Engineer: The target is a RepB-like DNA primase domain-containing protein from Roseobacteraceae, possibly just one domain of it: MIVEYNRSAIECHIKLLTRPWIEDGLSTLLEIRCLQDKGRSKSLYVDPTDADFLDDAITKVCDLNQAGWNAYICVNPMDNTNVGPANDEAIVAAYFVFADADDGEASQQLLASHVQPDFYVQTGTVPTQRLHAYWRIDGIPDLDDWQVMQKRLITKFGSDKAICNPSRVMRLAGTVAYPSKTKEIRGYVPETTLLKEGT

The starting binder is a nanobody, numbered sequentially along its chain: QVQLVESGGGLVQPRGSLRLSCAASGFVNSIYKMSWYRQAPGKEREMVSTIRMKSGELNYSDSVKGRFTISRDNAKNTVYLHMNSLKPEDTAVYYCNALTIFEIPWGQGTQVTVSS

The two are predicted to dock like this:
């Protein structure tokens, strides 16, 4: 059985992240970053308010993912005058806090949380369940204030401490996650990532 | 790859007019939006006007609405900024950029100086 991307999930994840930007009238870009294992990277710059542009960009992401590229999304909106991949200074606001539950125990703790995420991405199930969870917040233009909130969340759930910077990229739901050679040795397999909305 | 070249800048008196040009070459069919930005001394670069290539939708910053007009000539792959009723505060280096899926190329800029 061939593991394949799910375009509808890709579209849904992008819409969930960018809807608050559009509601607030931001003129920003979404960055999608595609990586080959030990190879090249390609950044795609998407105007989420231009439906034809977004459709063409998703087609390119799907083509790259089918060709074996891992796809990641920069969670926060990028200044549209930036001239390359987003760095922390290019980020204009944050609308989500998010956590990376990278094993089965962390994933179960996250799913049992009193405050349920607005949505999550299942990034894998083999060897254990792994999740990225997202909670919608009111937009925060002061990224230092956001980073304080993000660090508190990481501590609460024992999430990967590395996911606290404004320009953080996270796995794009609906794409195939291709494990590195190191992860293959630890039992990871290629899997289509899933988007699950919260209730 | 897309290359952009601006032209048409210069010295002009207040209430005067200029037309800036931004000629695109290379993979011009990959361009989804072309924009004019400007940067005055000691200020950050700011958006002036944009045009979406497929829909033709135009946008202007509040500071230039009613005075500036963006247009394009698809046969020449050129976008124009028609600047009327110029003011000293319009003095800046004007830049053209293009939004493509994989890159955001910028031109080198053209100086506009409005002095009495």
């Amino acid at each position: 059985m061939i593991v394949e991307y799910n375009r509808s999930a890709i579209e849904c994840h992008i819409k969930l992240l960018t809807r608050p930007w559009i509601e607030d009238g931001l003129s920003t870009l979404l960055e999608i970053r595609c990586l080959q294992d030990k190879g090249r990277s390609k950044s795609l710059y998407v105007d989420p308010t231009d439906a034809d542009f977004l459709d063409d960009a998703i087609t390119k992401v799907c083509d790259l993912n089918q060709a074996g590229w891992n796809a990641y999304i920069c969670v926060n909106p990028m200044d549209n005058t930036n001239v390359g991949p987003a760095n922390d200074e290019a980020i204009v606001a944050a609308y989500f806090v998010f956590a990376d539950a990278d094993d089965g125990e962390a994933s179960q703790q996250l799913l049992a949380s009193h405050v349920q995420p607005d949505f999550y991405v299942q990034t894998g199930t083999v060897p254990t369940q792994r999740l990225h969870a997202y909670w919608r917040i009111d937009g925060i233009p002061d990224l230092d204030d956001w980073q304080v909130m993000q660090k508190r969340l990481i501590t609460k759930f024992g999430s990967d401490k590395a996911i606290c910077n404004p320009s953080r990229v996270m796995r794009l739901a609906g794409t195939v996650a291709y494990p590195s050679k190191t992860k293959e040795i630890r039992g990871y397999v290629p899997e289509t990532t899933l988007l699950k909305e919260g209730t | 790859q897309v290359q952009l070249v601006e032209s048409g800048g210069g010295l002009v008196q207040p209430r005067g007019s200029l037309r800036l040009s931004c000629a695109a070459s290379g993979f011009v069919n990959s361009i989804y939006k072309m924009s004019w930005y400007r940067q005055a001394p000691g200020k950050e670069r700011e958006m002036v006007s944009t045009i979406r290539m497929k829909s033709g939708e135009l946008n202007y910053s509040d500071s230039v609405k009613g005075r500036f007009t963006i247009s394009r000539d698809n046969a020449k792959n050129t976008v124009y900024l028609h600047m009327n009723s110029l003011k000293p505060e319009d003095t800046a280096v004007y830049y053209c950029n293009a939004l493509t899926i994989f890159e955001i190329p910028w031109g080198q800029g053209t100086q506009v100086t409005v002095s009495s």

Analyst: All structures and outcomes here come from computation, not from experiment.

Engineer: The first round is p.Lys54Arg/p.Phe102Tyr. The binder's Lys54, in CDR2, rests against target Asp52 and forms a salt bridge with Asp56. Its Phe102, in CDR3, packs against target Leu44 and Lys60. Say whether the pair raises binding.

Analyst: It does, in the prediction, and both swaps carry forward. Arg54 keeps the salt bridge but leaves Asp52, while Tyr102 stays on Leu44 but leaves Lys60. The positive charge and the aromatic ring both survive. The contacts don't explain the gain, and neither swap can be credited alone.

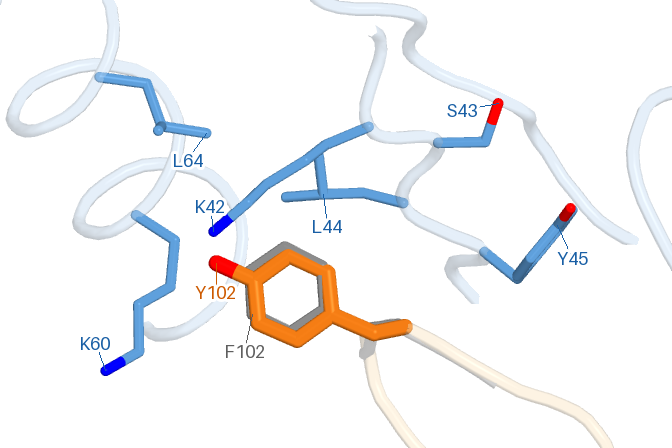
The p.Phe102Tyr swap, with the old side chain in gray, the new one in orange, and target residues including Leu44 and Lys60 in blue. These views use one predicted model apiece and draw its polar contacts as dashes; the discussion ignores those that don't recur across predictions.

Engineer: Next is p.Tyr32Leu/p.Arg52Tyr. Tyr32, in CDR1, lies against target Phe53 and Asp56 and hydrogen-bonds to Asp56. Arg52, in CDR2, forms a salt bridge with target Asp47, hydrogen-bonds to the side chain and backbone of Thr49, and touches Asp50. Help me understand the effect on recognition.

Analyst: Predicted recognition suffers badly, so we drop the pair. The binder can no longer be placed reliably on the target. Leucine lacks the hydroxyl of Tyr32, and tyrosine puts a rigid, neutral ring beside an acidic target loop. Either could be responsible.

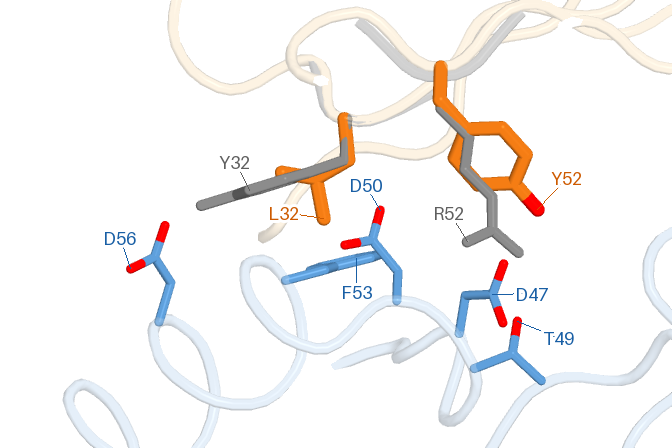
The p.Tyr32Leu/p.Arg52Tyr variant laid onto the earlier design's pose, with target Asp47, Thr49, Asp50, Phe53 and Asp56.

Engineer: In the binder, Arg54 pairs with target Asp56, and Ile104, in CDR3, leans on target Tyr45. Does p.Arg54Lys/p.Ile104Pro strengthen binding?

Analyst: No, predicted binding gets much weaker, with no dependable pose, and neither swap stays. Lysine already worked at position 54 in the starting design, so I suspect the proline. It removes a backbone NH and restricts the chain, which could distort CDR3, though this round doesn't isolate it.

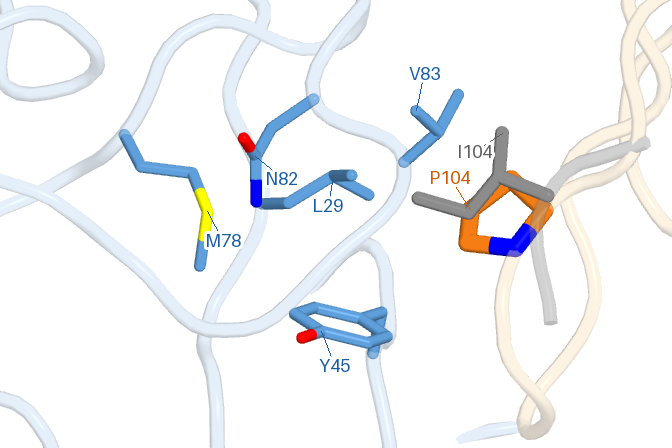
The p.Ile104Pro swap, with target residues including Leu29, Tyr45 and Val83.

Engineer: The binder's Ile101, in CDR3, sits between Leu44 on a target strand and Phe53, Asp56 and Lys60 on a target helix. Its backbone hydrogen-bonds to that of target Tyr45. Summarise the binding consequence of p.Ile101Phe.

Analyst: Reduced binding is predicted, so Ile101 stays. Phe101 keeps the backbone bond and most of the packing, reaching Ala57 but losing Lys60. The site is still filled by something hydrophobic, so the problem is probably shape: a flat, rigid ring may fit poorly between strand and helix.

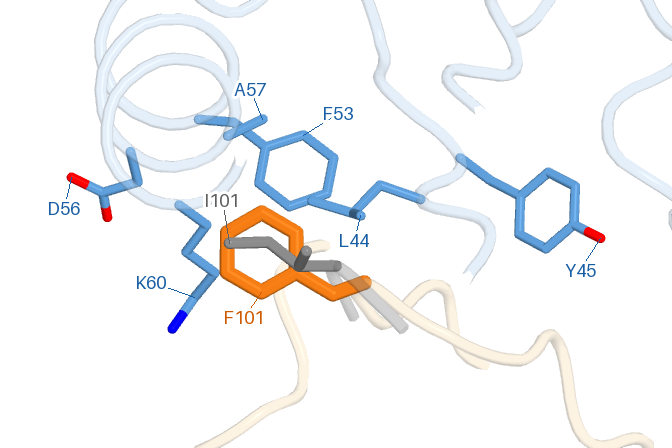
The p.Ile101Phe swap, with target Leu44, Tyr45, Phe53, Asp56, Ala57 and Lys60.

Engineer: Now take p.Arg52Tyr alone, replacing the binder arginine that engages target Asp47, Thr49 and Asp50. Is binding impaired?

Analyst: Yes, it's severely impaired in the prediction, and we keep Arg52. Again no credible pose emerges. This swap is enough to account for the earlier failure, which leaves the effect of Leu32 unknown. The bulky ring may be unable to settle against the loop and replace arginine's polar contacts.

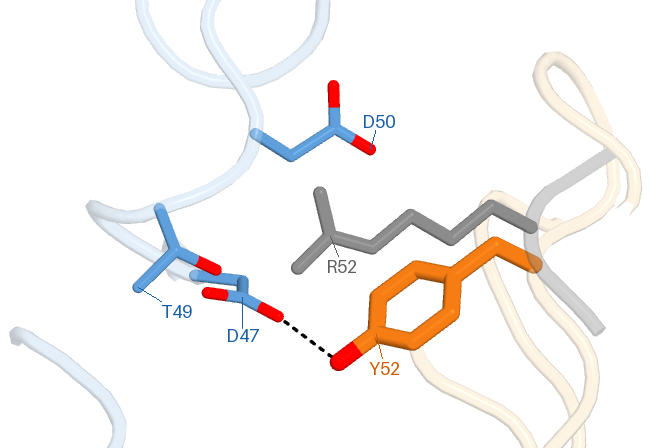
The p.Arg52Tyr swap, with target Asp47, Thr49 and Asp50.

Engineer: The binder's Tyr102 rests on target Leu44. Does p.Tyr102Ile impair binding?

Analyst: Yes, modelled binding is impaired, so tyrosine remains. Ile102 only grazes target Ser43, Leu44, Tyr45 and Lys60. Elsewhere, the binder's Arg52 gains a salt bridge with Asp50 but loses its bond to the Thr49 backbone, and Ile101 trades Lys60 for Ala57. A short, branched side chain probably can't cover Leu44 as a ring does.

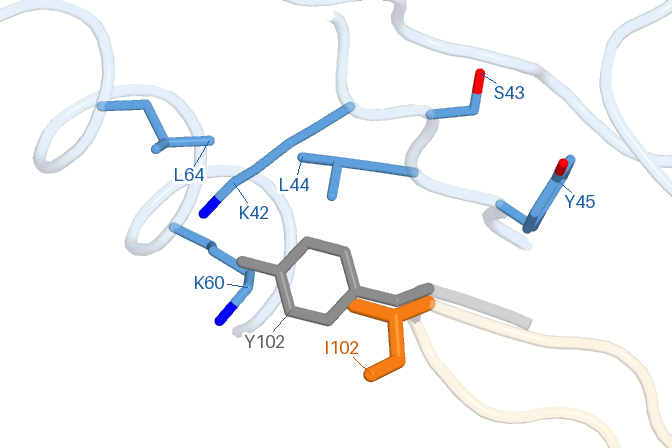
The p.Tyr102Ile swap, with target residues including Ser43, Leu44, Tyr45 and Lys60.

Engineer: At that same position, with Tyr102 on target Leu44, say whether p.Tyr102Trp raises binding.

Analyst: It doesn't; predicted binding is about flat, and Tyr102 stays. Trp102 spreads across target Lys42, Leu44, Lys60 and Leu64, yet the wider footprint brings no clear benefit. I infer that an aromatic ring over Leu44 does most of what this position can do.

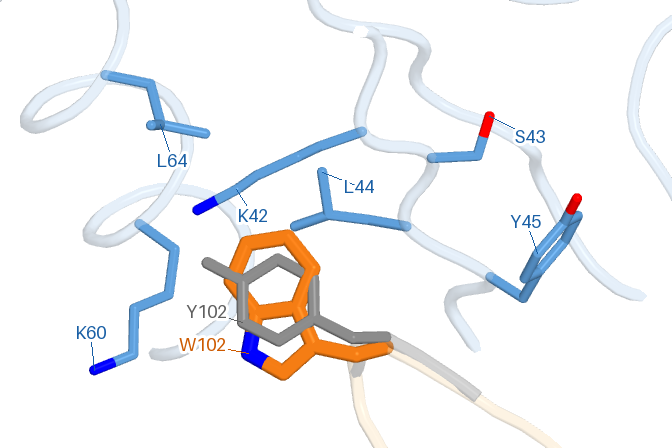
The p.Tyr102Trp swap, with target residues including Lys42, Leu44, Lys60 and Leu64.

Engineer: The binder's Val28, in CDR1, makes no lasting contact with the target. I wonder how p.Val28Thr affects recognition.

Analyst: Recognition is predicted to improve, and Thr28 joins the best design so far. It makes no lasting contact either, but the binder's Ile101 now reaches target Ala57, and Tyr102 reaches Lys42. Threonine is a polar residue of nearly valine's shape and might subtly alter how the loops sit. Nothing at position 28 directly explains the gain.

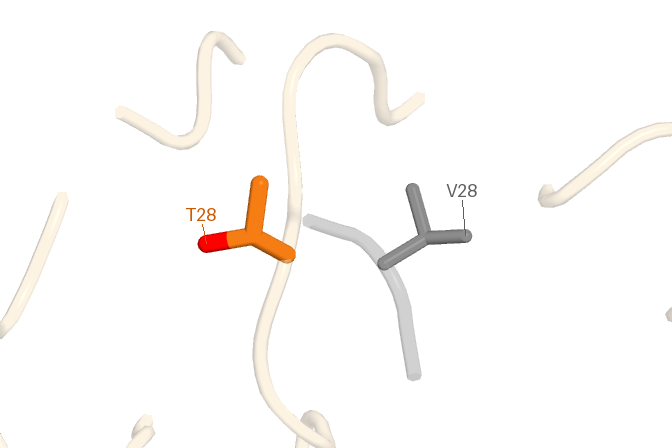
The p.Val28Thr swap, with the old binder laid onto the new pose and no target residue close enough to be drawn.

Engineer: In CDR3, Leu99 packs against target Leu29 and Phe53, while Glu103 just brushes target Tyr45. Does p.Leu99Ile/p.Glu103Phe strengthen binding?

Analyst: No, computed binding gets weaker, and both are set aside. Ile99 meets the same partners, Phe103 still hardly reaches Tyr45, and the binder's Ile101 loses target Ala57. Branching nearer the backbone at 99 may shift the loop, or the ring at 103 may be left exposed with little to pack against. The two can't be separated here.

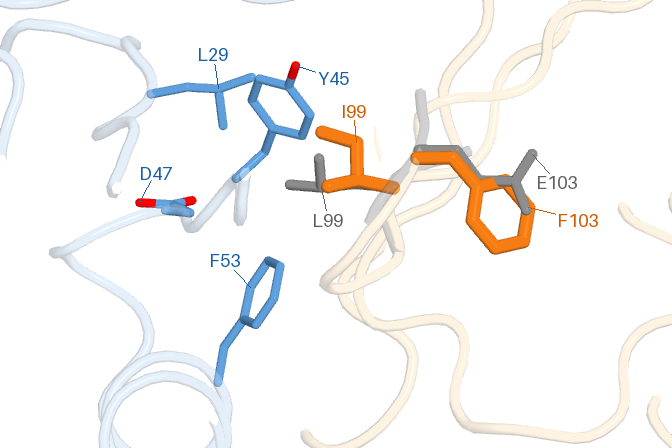
The p.Leu99Ile/p.Glu103Phe swaps, with target Leu29, Tyr45, Asp47 and Phe53.

Engineer: The binder's Ile101 now touches target Leu44, Phe53, Asp56, Ala57 and Lys60, with its backbone bonded to Tyr45. Summarise the binding consequence of p.Ile101Met.

Analyst: Enhanced binding is predicted, and Met101 carries forward. It retains all those contacts. The binder's framework Tyr37 picks up a hydrogen bond to target Asn80, and Ile104 moves from Tyr45 to Val83. Methionine is hydrophobic but unbranched and flexible, so it likely follows the contours of this site better than isoleucine or phenylalanine.

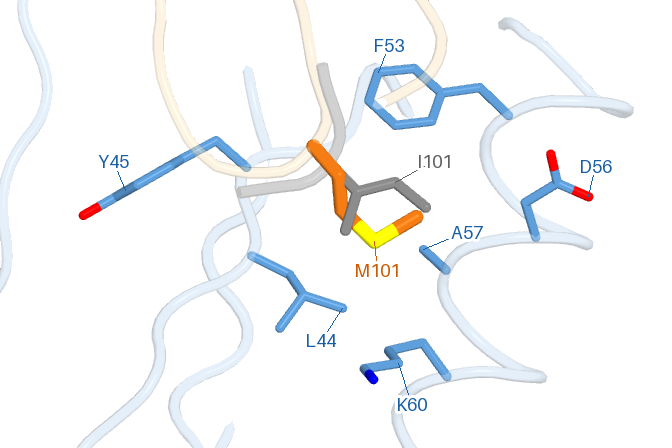
The p.Ile101Met swap, with target Leu44, Tyr45, Phe53, Asp56, Ala57 and Lys60.

Engineer: Back to the binder's Leu99, against target Leu29 and Phe53. Is binding impaired by p.Leu99Phe?

Analyst: Yes, it's predicted to be heavily impaired, and leucine stays. No trustworthy pose remains to inspect. Phenylalanine suits the oily character of those neighbours, so the likely trouble is too little room for its ring.

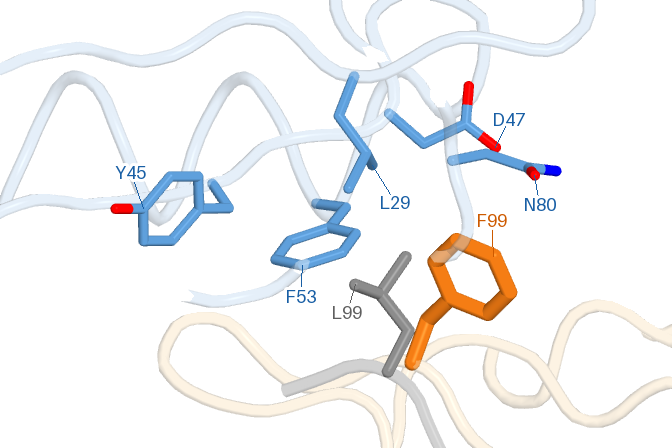
The p.Leu99Phe swap, with target residues including Leu29, Tyr45 and Phe53.

Engineer: The binder's Arg54 makes its salt bridge with target Asp56. Does p.Arg54Leu impair binding?

Analyst: No; predicted binding is left essentially intact, though without a gain we keep Arg54. Leu54 gives up the salt bridge and lies against target Asp52. The charge appears dispensable, perhaps because a salt bridge competing with water adds little, or because the new packing compensates.

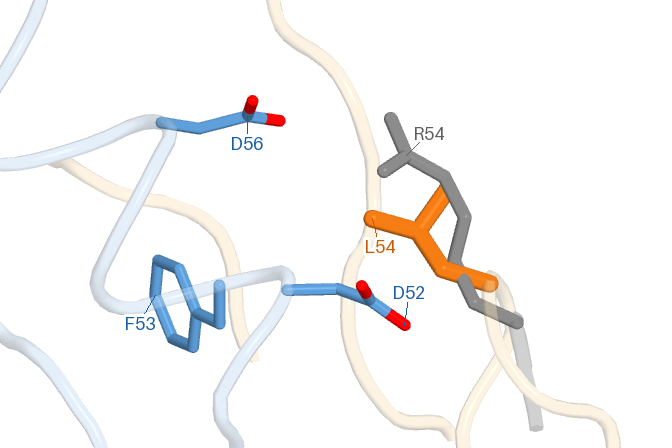
The p.Arg54Leu swap, with target Asp52, Phe53 and Asp56.

Engineer: The next round changes both of those CDR2 arginines: Arg52, on target Asp47, Thr49 and Asp50, and Arg54, on target Asp56. Say whether p.Arg52His/p.Arg54Gly raises binding.

Analyst: It doesn't; it lowers predicted binding, so both arginines stay. His52 touches and hydrogen-bonds to Asp50 only, Gly54 has no stable contact, and the binder's Tyr32 no longer packs against Asp56. Losing both salt bridges together may be too costly, or glycine may loosen the loop. Neither swap can be blamed alone.

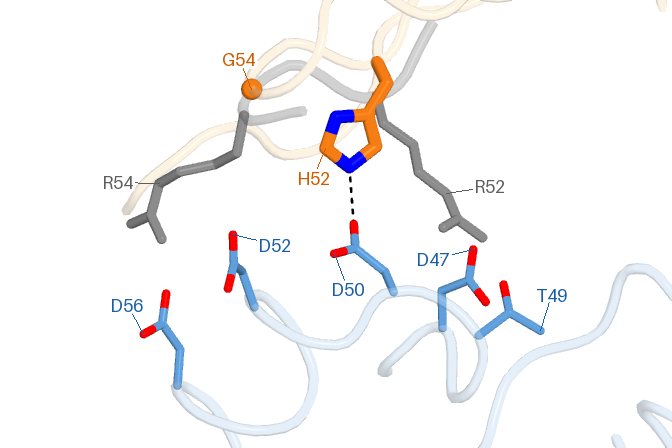
The p.Arg52His/p.Arg54Gly swaps, with target Asp47, Thr49, Asp50, Asp52 and Asp56.

Engineer: The binder's Met101 contacts target Leu44, Phe53, Asp56, Ala57 and Lys60, plus the Tyr45 backbone. Help me understand what p.Met101Gln does to recognition.

Analyst: Recognition suffers sharply in the prediction, and Met101 remains. Gln101 holds the backbone bond and still meets Leu44, Phe53 and Ala57, but loses Asp56 and Lys60. The binder's Ile104 slips from Val83 back to Tyr45. Glutamine has roughly methionine's length, so the likely cost is burying a polar amide among hydrophobic residues.

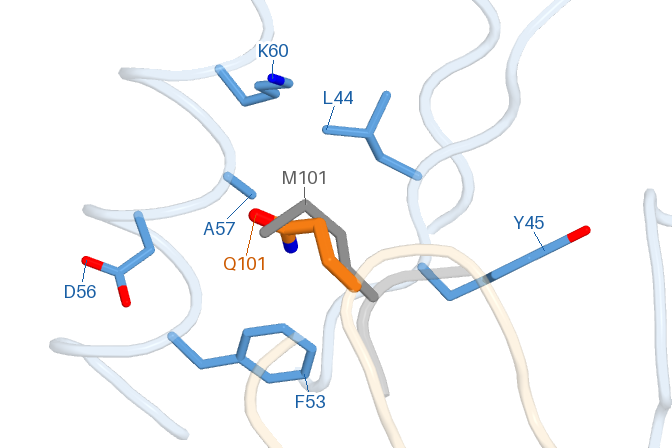
The p.Met101Gln swap, with target Leu44, Tyr45, Phe53, Asp56, Ala57 and Lys60.

Engineer: The binder's Arg52 engages target Asp47, Thr49 and Asp50, while Thr100, in CDR3, only skims target Tyr45 and Phe53. Does p.Arg52Asn/p.Thr100Ile strengthen binding?

Analyst: No, predicted binding stays about the same, and the pair isn't adopted. Asn52 just hydrogen-bonds to Asp50, and Ile100 scarcely reaches Tyr45. Arginine's network is therefore not indispensable in this combination. A compact polar residue may fit where tyrosine couldn't, although Ile100 could be offsetting a loss.

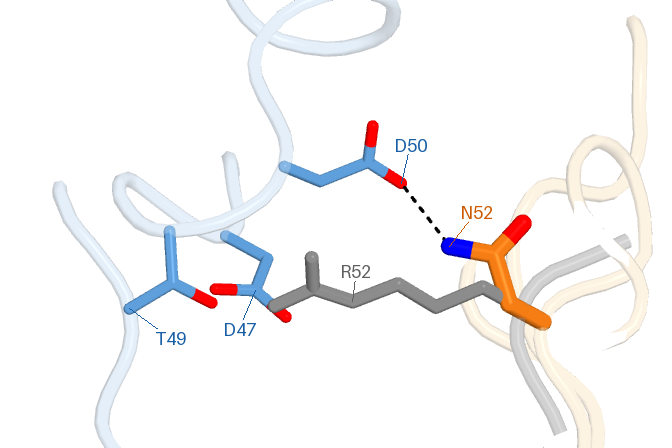
The p.Arg52Asn swap, with target Asp47, Thr49 and Asp50.

Engineer: Which design comes out best overall?

Analyst: It's p.Val28Thr/p.Lys54Arg/p.Ile101Met/p.Phe102Tyr, predicted to bind far better than the start, with a confidently modelled interface: QVQLVESGGGLVQPRGSLRLSCAASGFTNSIYKMSWYRQAPGKEREMVSTIRMRSGELNYSDSVKGRFTISRDNAKNTVYLHMNSLKPEDTAVYYCNALTMYEIPWGQGTQVTVSS

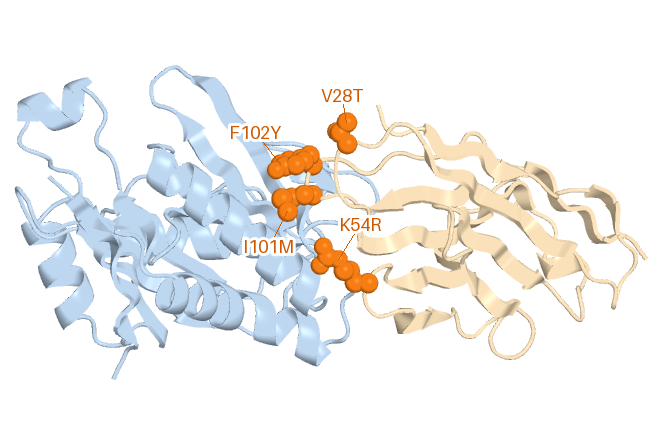
The whole final complex, with the target in pale blue, the binder in pale orange, and side chains that differ from the start as orange spheres.

Engineer: What does this target want from a binder?

Analyst: The predictions favor a closely fitted hydrophobic CDR3. Binder position 101 does best with flexible methionine against target Leu44, Phe53 and Ala57, its backbone paired with Tyr45. Position 99 suits leucine against Leu29 and Phe53, and 102 suits an aromatic ring over Leu44.

In CDR2, arginine at 52 complements the target's Asp47–Asp50 loop, though asparagine is tolerated alongside Ile100. Position 54 accepts arginine or leucine, and threonine is preferred to valine at 28, away from the interface. The best design also uses Tyr32 on target Phe53 and Asp56, Lys33 on Asp47, Ile104 on Val83, and framework Tyr37 and Trp106 around Asn80 and Thr81, but none of those was varied alone.

The predictions argue against tyrosine at 52, phenylalanine at 99 or 101, isoleucine at 102, and a polar amide at 101. With less certainty, they also warn against proline at 104 and against giving up both CDR2 arginines at once.